# Nanobody mutations at the surface of a BPSL0067 family protein

The nanobody covers a patch of strands, neighbouring loops and a helix on its target, a BPSL0067 family protein from Oxalobacteraceae. There, a tryptophan and a leucine offer nonpolar surface among arginines and lysines.

Target sequence: MPHVYKEARQLAGHELVGSGDCVELIKAFAPGLKGVTTLAWRPGEHVVDVAHSLPVGTAIATFEDGQYPQHRTGQHAALFISSAGSGIWVMDQWKNDPKKPVVSLRHIRRQGKHLDGKWRDPSNNAEAFSVIE

Starting nanobody: QVQLVESGGGLVQPGGSLRLSCAASGFTLSDYVASWVRQAPGEGFEWVSSILPDGYVLDGDSAKGRFTTSRDDAKNTLYLQMSNLQPEDTGVYYCATSTEWSGISDMDSWGQGTQVTVSS

Modelled complex:
Amino acid sequence: MPHVYKEARQLAGHELVGSGDCVELIKAFAPGLKGVTTLAWRPGEHVVDVAHSLPVGTAIATFEDGQYPQHRTGQHAALFISSAGSGIWVMDQWKNDPKKPVVSLRHIRRQGKHLDGKWRDPSNNAEAFSVIE
Amino acid sequence: QVQLVESGGGLVQPGGSLRLSCAASGFTLSDYVASWVRQAPGEGFEWVSSILPDGYVLDGDSAKGRFTTSRDDAKNTLYLQMSNLQPEDTGVYYCATSTEWSGISDMDSWGQGTQVTVSS
């Protein structure tokens, strides 16, 4: 079951939530994910395949082997806004980026896969995102 | 070649109206966040409004109640309909686009601007 924050567009300019980690934005605003560990997150529809009908504010994340990764880097979560150009627009936050001191809109382009079938640069690759269920 | 060209500025009396246009060429305007920004003489830039790729409009304080932002995708053109203009609205109005938006500093491309003068 997708988790939708219908007012996601209005978050642009909001001060960073919690420590500023990307998942804290999701846990604060996506109904049904508040207080839910990322270990419980499961991948739904692949975002680029359904982007034209995906509701604004749908919680999305990068998944590997059916799980939200627990790496130091290379995973991401955001609120979906729209598809445009060769990618998607999201509302997200980044803890350690001085050029991104607030919650903001970001365009994420498609980058394809490596030869081994893994998505290139998942946190910056539109094709790496699935709906959080 | 990517271009943004503003037009429609001019001299108007207080209480008057103007419609500004920003024609985009070389790219699809609706793929970006598109914004109106203005600069009064001797002042910094002030964000006026933005329109998101899906058509949702975010208004700055100066635009609320008086200015309407729209986009015509068939003409690849951004519009600012201004009403009840006052002398403090005098300035150069720019359109700008961005692939990341959290404020004015994120603008990737800018037009040359169009002068609006409201004489008191």

All structures and changes in binding are computational predictions, and none has been checked by experiment. Numbering is sequential along each chain, without an antibody scheme. Mutations are always in the binder, and each trial is compared with the parent sequence, the best design up to that point.

## Trial 1

T99->S/E100->D trims two CDR3 side chains. Binder T99 forms a backbone hydrogen bond with target H107, while binder E100 makes a salt bridge to target K100 and rests against R106. Computed binding goes down. The variant cannot be placed reliably, but the shorter acid may reach the lysine less easily.

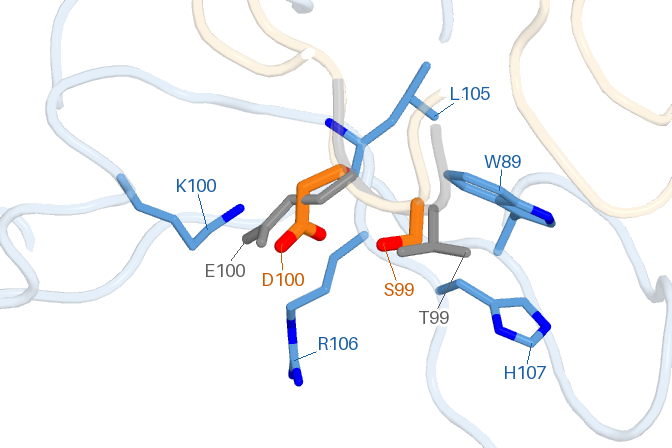
T99->S/E100->D near target K100, R106 and H107, with old side chains gray, new ones orange and target residues blue. Throughout, dashed lines are the polar contacts of just the one model drawn; a bond that most other predictions lack is treated as absent in the text.

## Trial 2

V33->A/S98->W/E100->L changes a CDR1 valine lying against target W89, a CDR3 serine grazing the same residue, and the glutamate paired with target K100. The combination is inferior by the score. No dependable complex emerges, so contacts cannot explain the result.

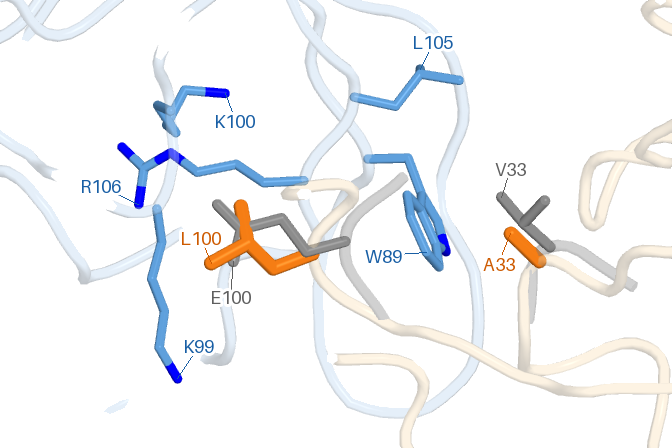
V33->A/E100->L near target W89, K100 and R106.

## Trial 3

In V33->W/P53->M/T99->V, the original valine and CDR2 proline both contact target W89, and the threonine bonds to the backbone of target H107. Computed binding goes down sharply. The new geometry is uncertain, although two larger side chains could crowd the target tryptophan.

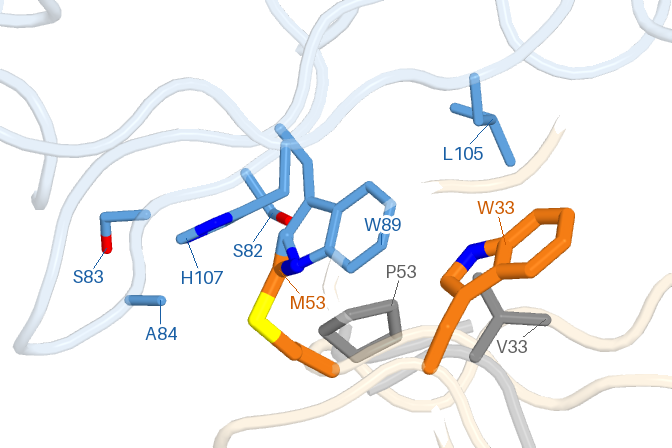
V33->W/P53->M near target A84, W89 and H107.

## Trial 4

V33->I/E100->G enlarges the valine beside target W89 and removes the side chain that meets target K100 and R106. This pair is expected to hurt. The binder's placement is unresolved, but glycine cannot keep the salt bridge and may also loosen CDR3.

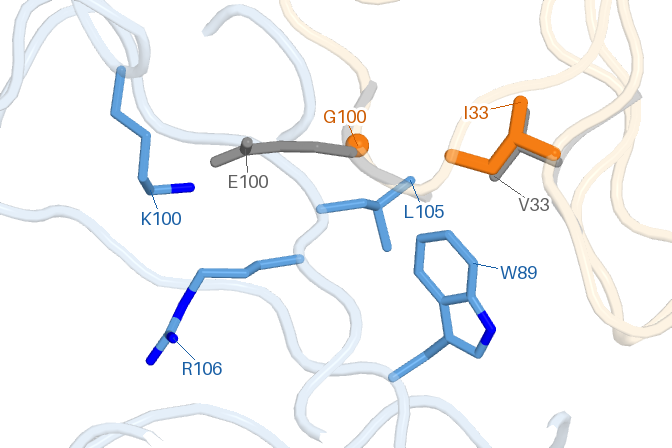
V33->I/E100->G near target W89, K100 and R106.

## Trial 5

L52->W/M107->L replaces a CDR2 leucine touching target R9 and L105, and a CDR3 methionine with no lasting contact. By the score, the variant is inferior. Its contacts are uncertain, though tryptophan may be too bulky for the leucine's site.

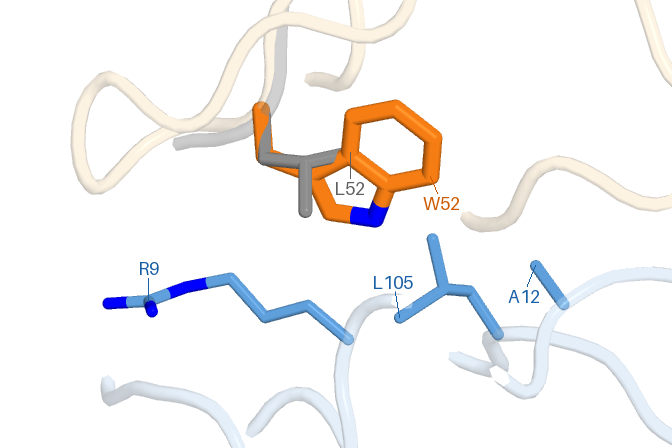
L52->W, laid onto the parent's pose, near target R9, A12 and L105.

## Trial 6

L58->Y/S98->W puts aromatic rings in place of a CDR2 leucine that brushes target R9 and a serine that brushes target W89. Computed binding goes up, and this variant becomes the parent sequence.

Binder Y58 lies against target R9 and hydrogen-bonds to its backbone, whereas binder W98 still only grazes target W89. Binder E100 trades its contact with target R106 for packing against K100 and a hydrogen bond to S104. Binder D54 gains target S82, and binder L52 loses target R9. The tyrosine, offering both a flat ring and a hydroxyl, is a plausible contributor, but neither mutation is tested alone.

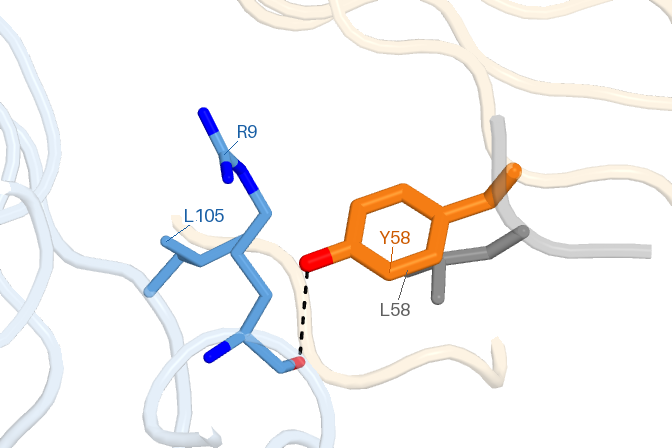
L58->Y near target R9 and L105.

## Trial 7

V33->A/E100->L/M107->F alters the valine on target W89, the glutamate bonded to target K100 and S104, and the methionine that lacks a steady partner. Computed binding goes up greatly, and all three mutations are carried forward.

Binder A33 keeps the contact with target W89, and binder F107 makes no persistent contact. Binder L100 lies against target K100 and R106, whose long hydrocarbon stems may suit a nonpolar neighbour. In CDR1, D31 shifts its hydrogen bonds from target G85 and W89 to S86 and gains contact with target H107. Binder W101 loses its packing against target L105.

This design contains every mutation from trial 2 and differs from that variant only by binder Y58 and F107. One or both apparently provide a setting in which the others work.

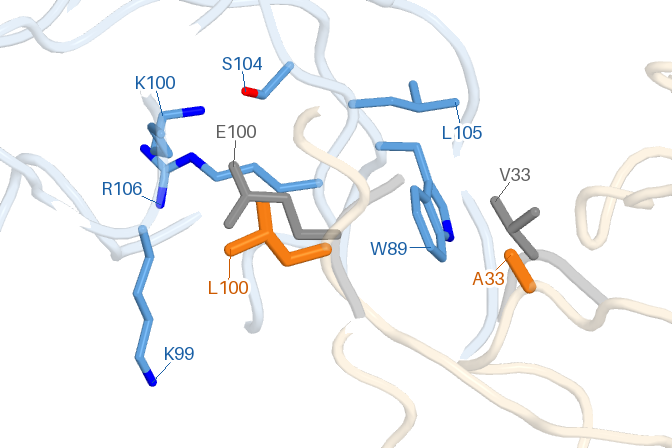
V33->A/E100->L near target W89, K100, S104 and R106.

## Trial 8

D31->S/D106->Q removes two acids. Binder D31 hydrogen-bonds to target S86 and touches G85 and H107, while binder D106 skims target K99. The change is expected to hurt. Binder S31 holds no steady contact, and Q106 stays marginal. Binder Y58 and S102 pick up target A12 and K99, respectively, but binder W101 loses target A12 and G13. Serine may be too short to hold the target loop.

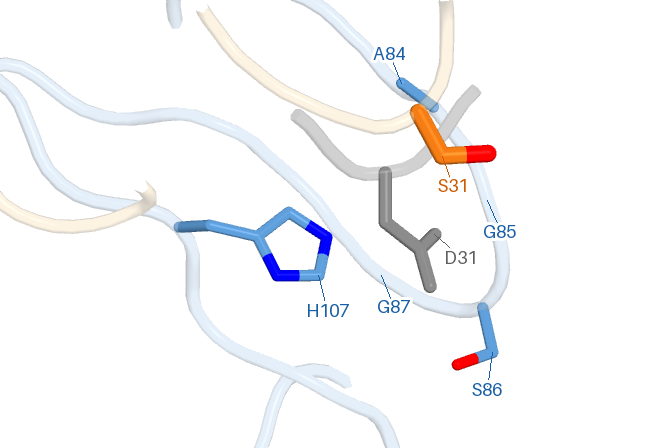
D31->S near target G85, S86 and H107.

## Trial 9

Y56->I/T99->I replaces a CDR2 tyrosine that leans on target R9 and hydrogen-bonds to Q10, along with the threonine against target H107. The result is far inferior by the score. No reliable pose is found, but isoleucine cannot supply the tyrosine's hydrogen bond, which may contribute.

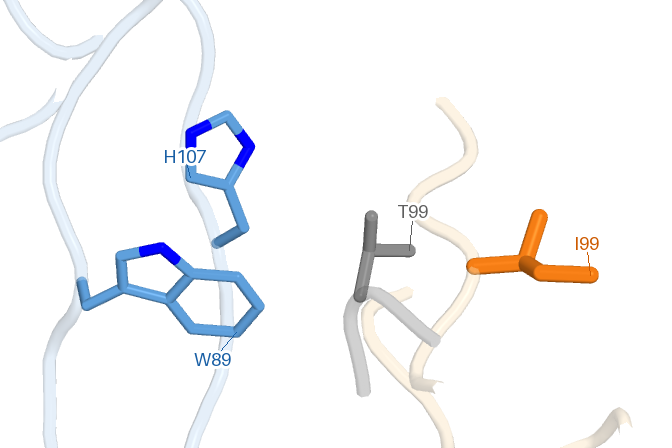
T99->I near target W89 and H107.

## Trial 10

P53->I/L100->E exchanges the proline on target A84 and W89 and returns the leucine on target K100 and R106 to glutamate. Computed binding goes down steeply. With the complex unresolved, a reshaped CDR2 turn and lost nonpolar contact in CDR3 are both possible causes.

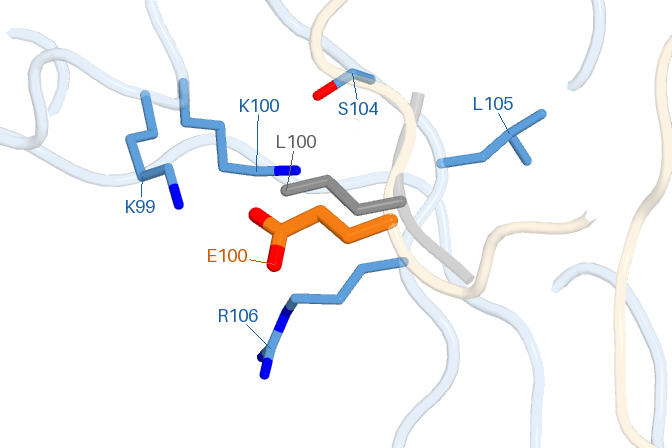
L100->E near target K100, S104 and R106.

## Trial 11

Y56->D/L100->M affects the tyrosine at target R9 and Q10 and the leucine at target K100 and R106. Together they are expected to hurt substantially. The new contacts cannot be assigned. An acid near arginine might seem attractive, but it may not make up for the lost ring, and flexible methionine may fit less snugly than leucine.

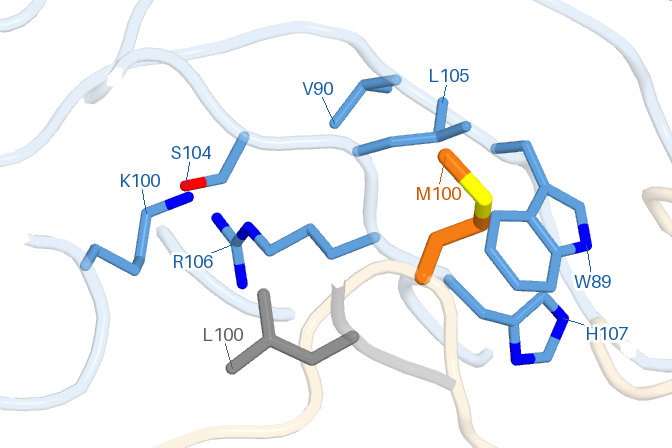
L100->M, laid onto the parent's pose, near target K100 and R106.

## Trial 12

D54->L/L100->V replaces the CDR2 aspartate that forms a salt bridge with target R9 and touches S82, and shortens the leucine on target K100 and R106. By the score, this variant is much inferior. Its placement is doubtful, but losing the charge pair and the leucine's reach could each be costly.

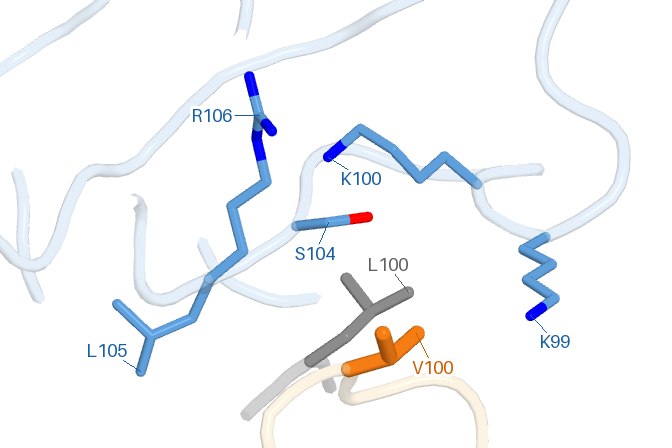
L100->V, laid onto the parent's pose, near target K100 and R106.

## Trial 13

D31->R/L52->M reverses the charge of the aspartate bonded to target S86 and swaps the leucine on target L105 for an unbranched chain. Computed binding goes down markedly. No trustworthy complex results, though arginine may be too long for the aspartate's site and is ill suited to accepting hydrogen bonds.

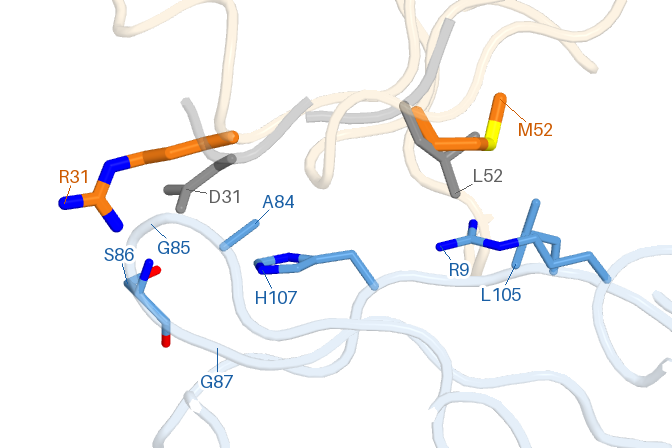
D31->R/L52->M, laid onto the parent's pose, near target S86, L105 and H107.

## Trial 14

Y32->S/P53->G shrinks a CDR1 tyrosine at the edge of target W89 and the proline against target A84 and W89. These mutations are expected to hurt considerably. Both new residues only skim target W89, and binder D31 loses its bonds to target S86 and its contact with H107. The original rings may help hold the loops in shape, so that removing them also disturbs a neighbour.

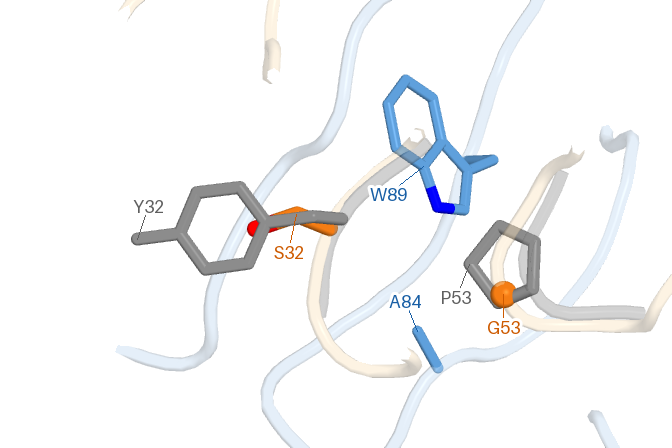
Y32->S/P53->G near target A84 and W89.

## Trial 15

L52->N/G103->K/D106->N changes the leucine on target L105 and two CDR3 residues that lightly touch target V102 and K99, respectively. The variant is far inferior by the score. Its pose is uncertain. Asparagine may be a poor partner for the target leucine, and added positive charge may be unwelcome near the target's lysines.

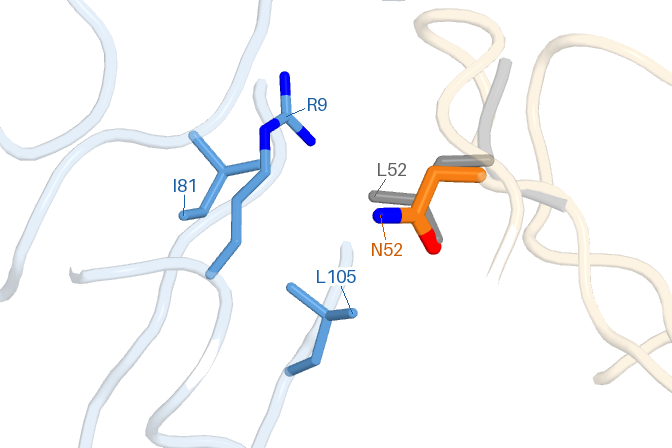
L52->N, laid onto the parent's pose, near target R9, I81 and L105.

## Trial 16

V57->T/S105->L changes one residue in CDR2 and one in CDR3, neither in sustained contact with the target. The pair is expected to help, and both mutations join the parent sequence. The new residues also lack steady target partners, so direct contacts do not explain the gain.

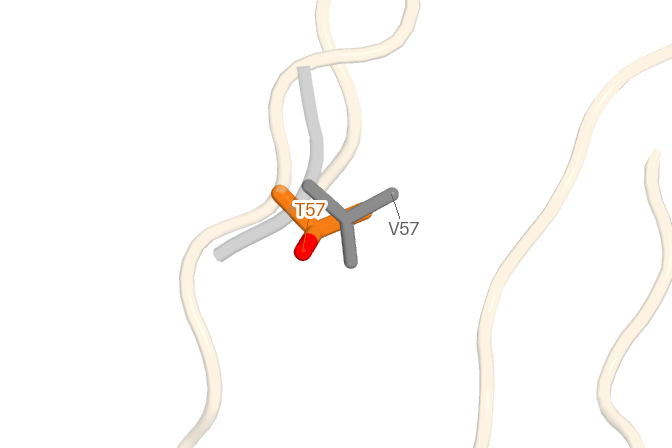
V57->T, with no target residue close enough to be drawn.

## Trial 17

D31->H/W98->Q replaces the aspartate bonded to target S86 and a tryptophan that, in the current parent sequence, rests on target W89 and L105. Computed binding goes down by a wide margin. Binder H31 retains only target G85, and binder Q98 scarcely reaches target W89. Binder W101 and I104 gain contact with target L105 and P101, respectively, but the lost hydrogen bonds and aromatic packing probably outweigh this.

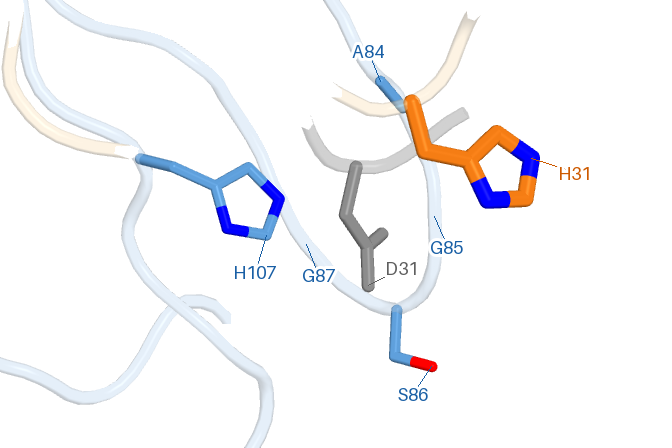
D31->H near target G85, S86 and H107.

## Trial 18

D31->E/Y56->E/L100->V alters the aspartate at target S86, the tyrosine at target R9 and Q10, and the leucine at target K100 and R106. The set is expected to hurt severely. No convincing pose is obtained, and the cause could lie in any of the three loops. Keeping the charge at binder position 31 may not be enough if length also matters.

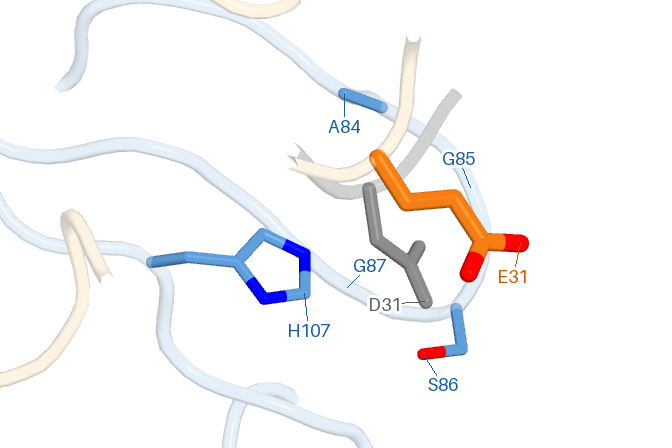
D31->E, laid onto the parent's pose, near target G85, S86 and H107.

## The resulting design

The best design comes from trial 16 and carries V33->A/V57->T/L58->Y/S98->W/E100->L/S105->L/M107->F. It is far superior to the starting nanobody by the score, and its interface is predicted with confidence.

Final sequence: QVQLVESGGGLVQPGGSLRLSCAASGFTLSDYAASWVRQAPGEGFEWVSSILPDGYTYDGDSAKGRFTTSRDDAKNTLYLQMSNLQPEDTGVYYCATWTLWSGILDFDSWGQGTQVTVSS

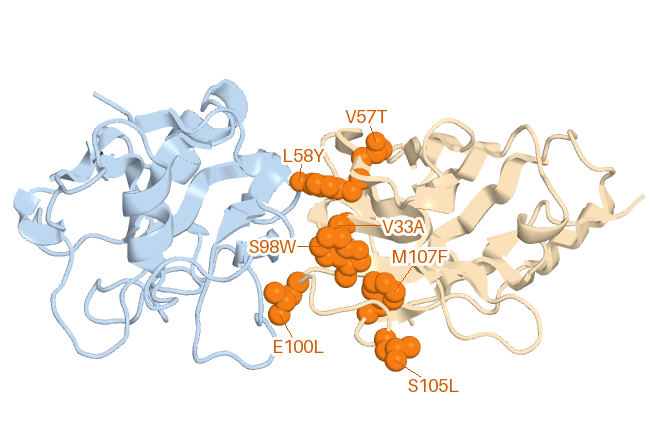
The whole final complex, with the target pale blue, the binder pale orange and side chains that differ from the start as orange spheres.

## What the target favors

The predictions favor nonpolar cover over target W89 and L105, supplied by a small A33, a rigid P53, an aliphatic L52 and an aromatic W98 on the binder. At the target helix, they favor binder D54 pairing with target R9, while binder Y56 and Y58 lie against that arginine and hydrogen-bond to the helix. At target S86, a short hydrogen-bond acceptor, binder D31, appears preferred.

In CDR3, binder T99 and W101 make backbone hydrogen bonds with target H107 and L105, and binder D106 forms a salt bridge with target K99. A basic target residue need not always face an acid, since the best design sets L100 against target K100 and R106.

The predictions argue against enlarging binder position 33, replacing D31, L52, P53, D54 or Y56, or exchanging L100 once its surroundings are established. Because every trial combines mutations, these preferences are inferences and may depend on the rest of the sequence.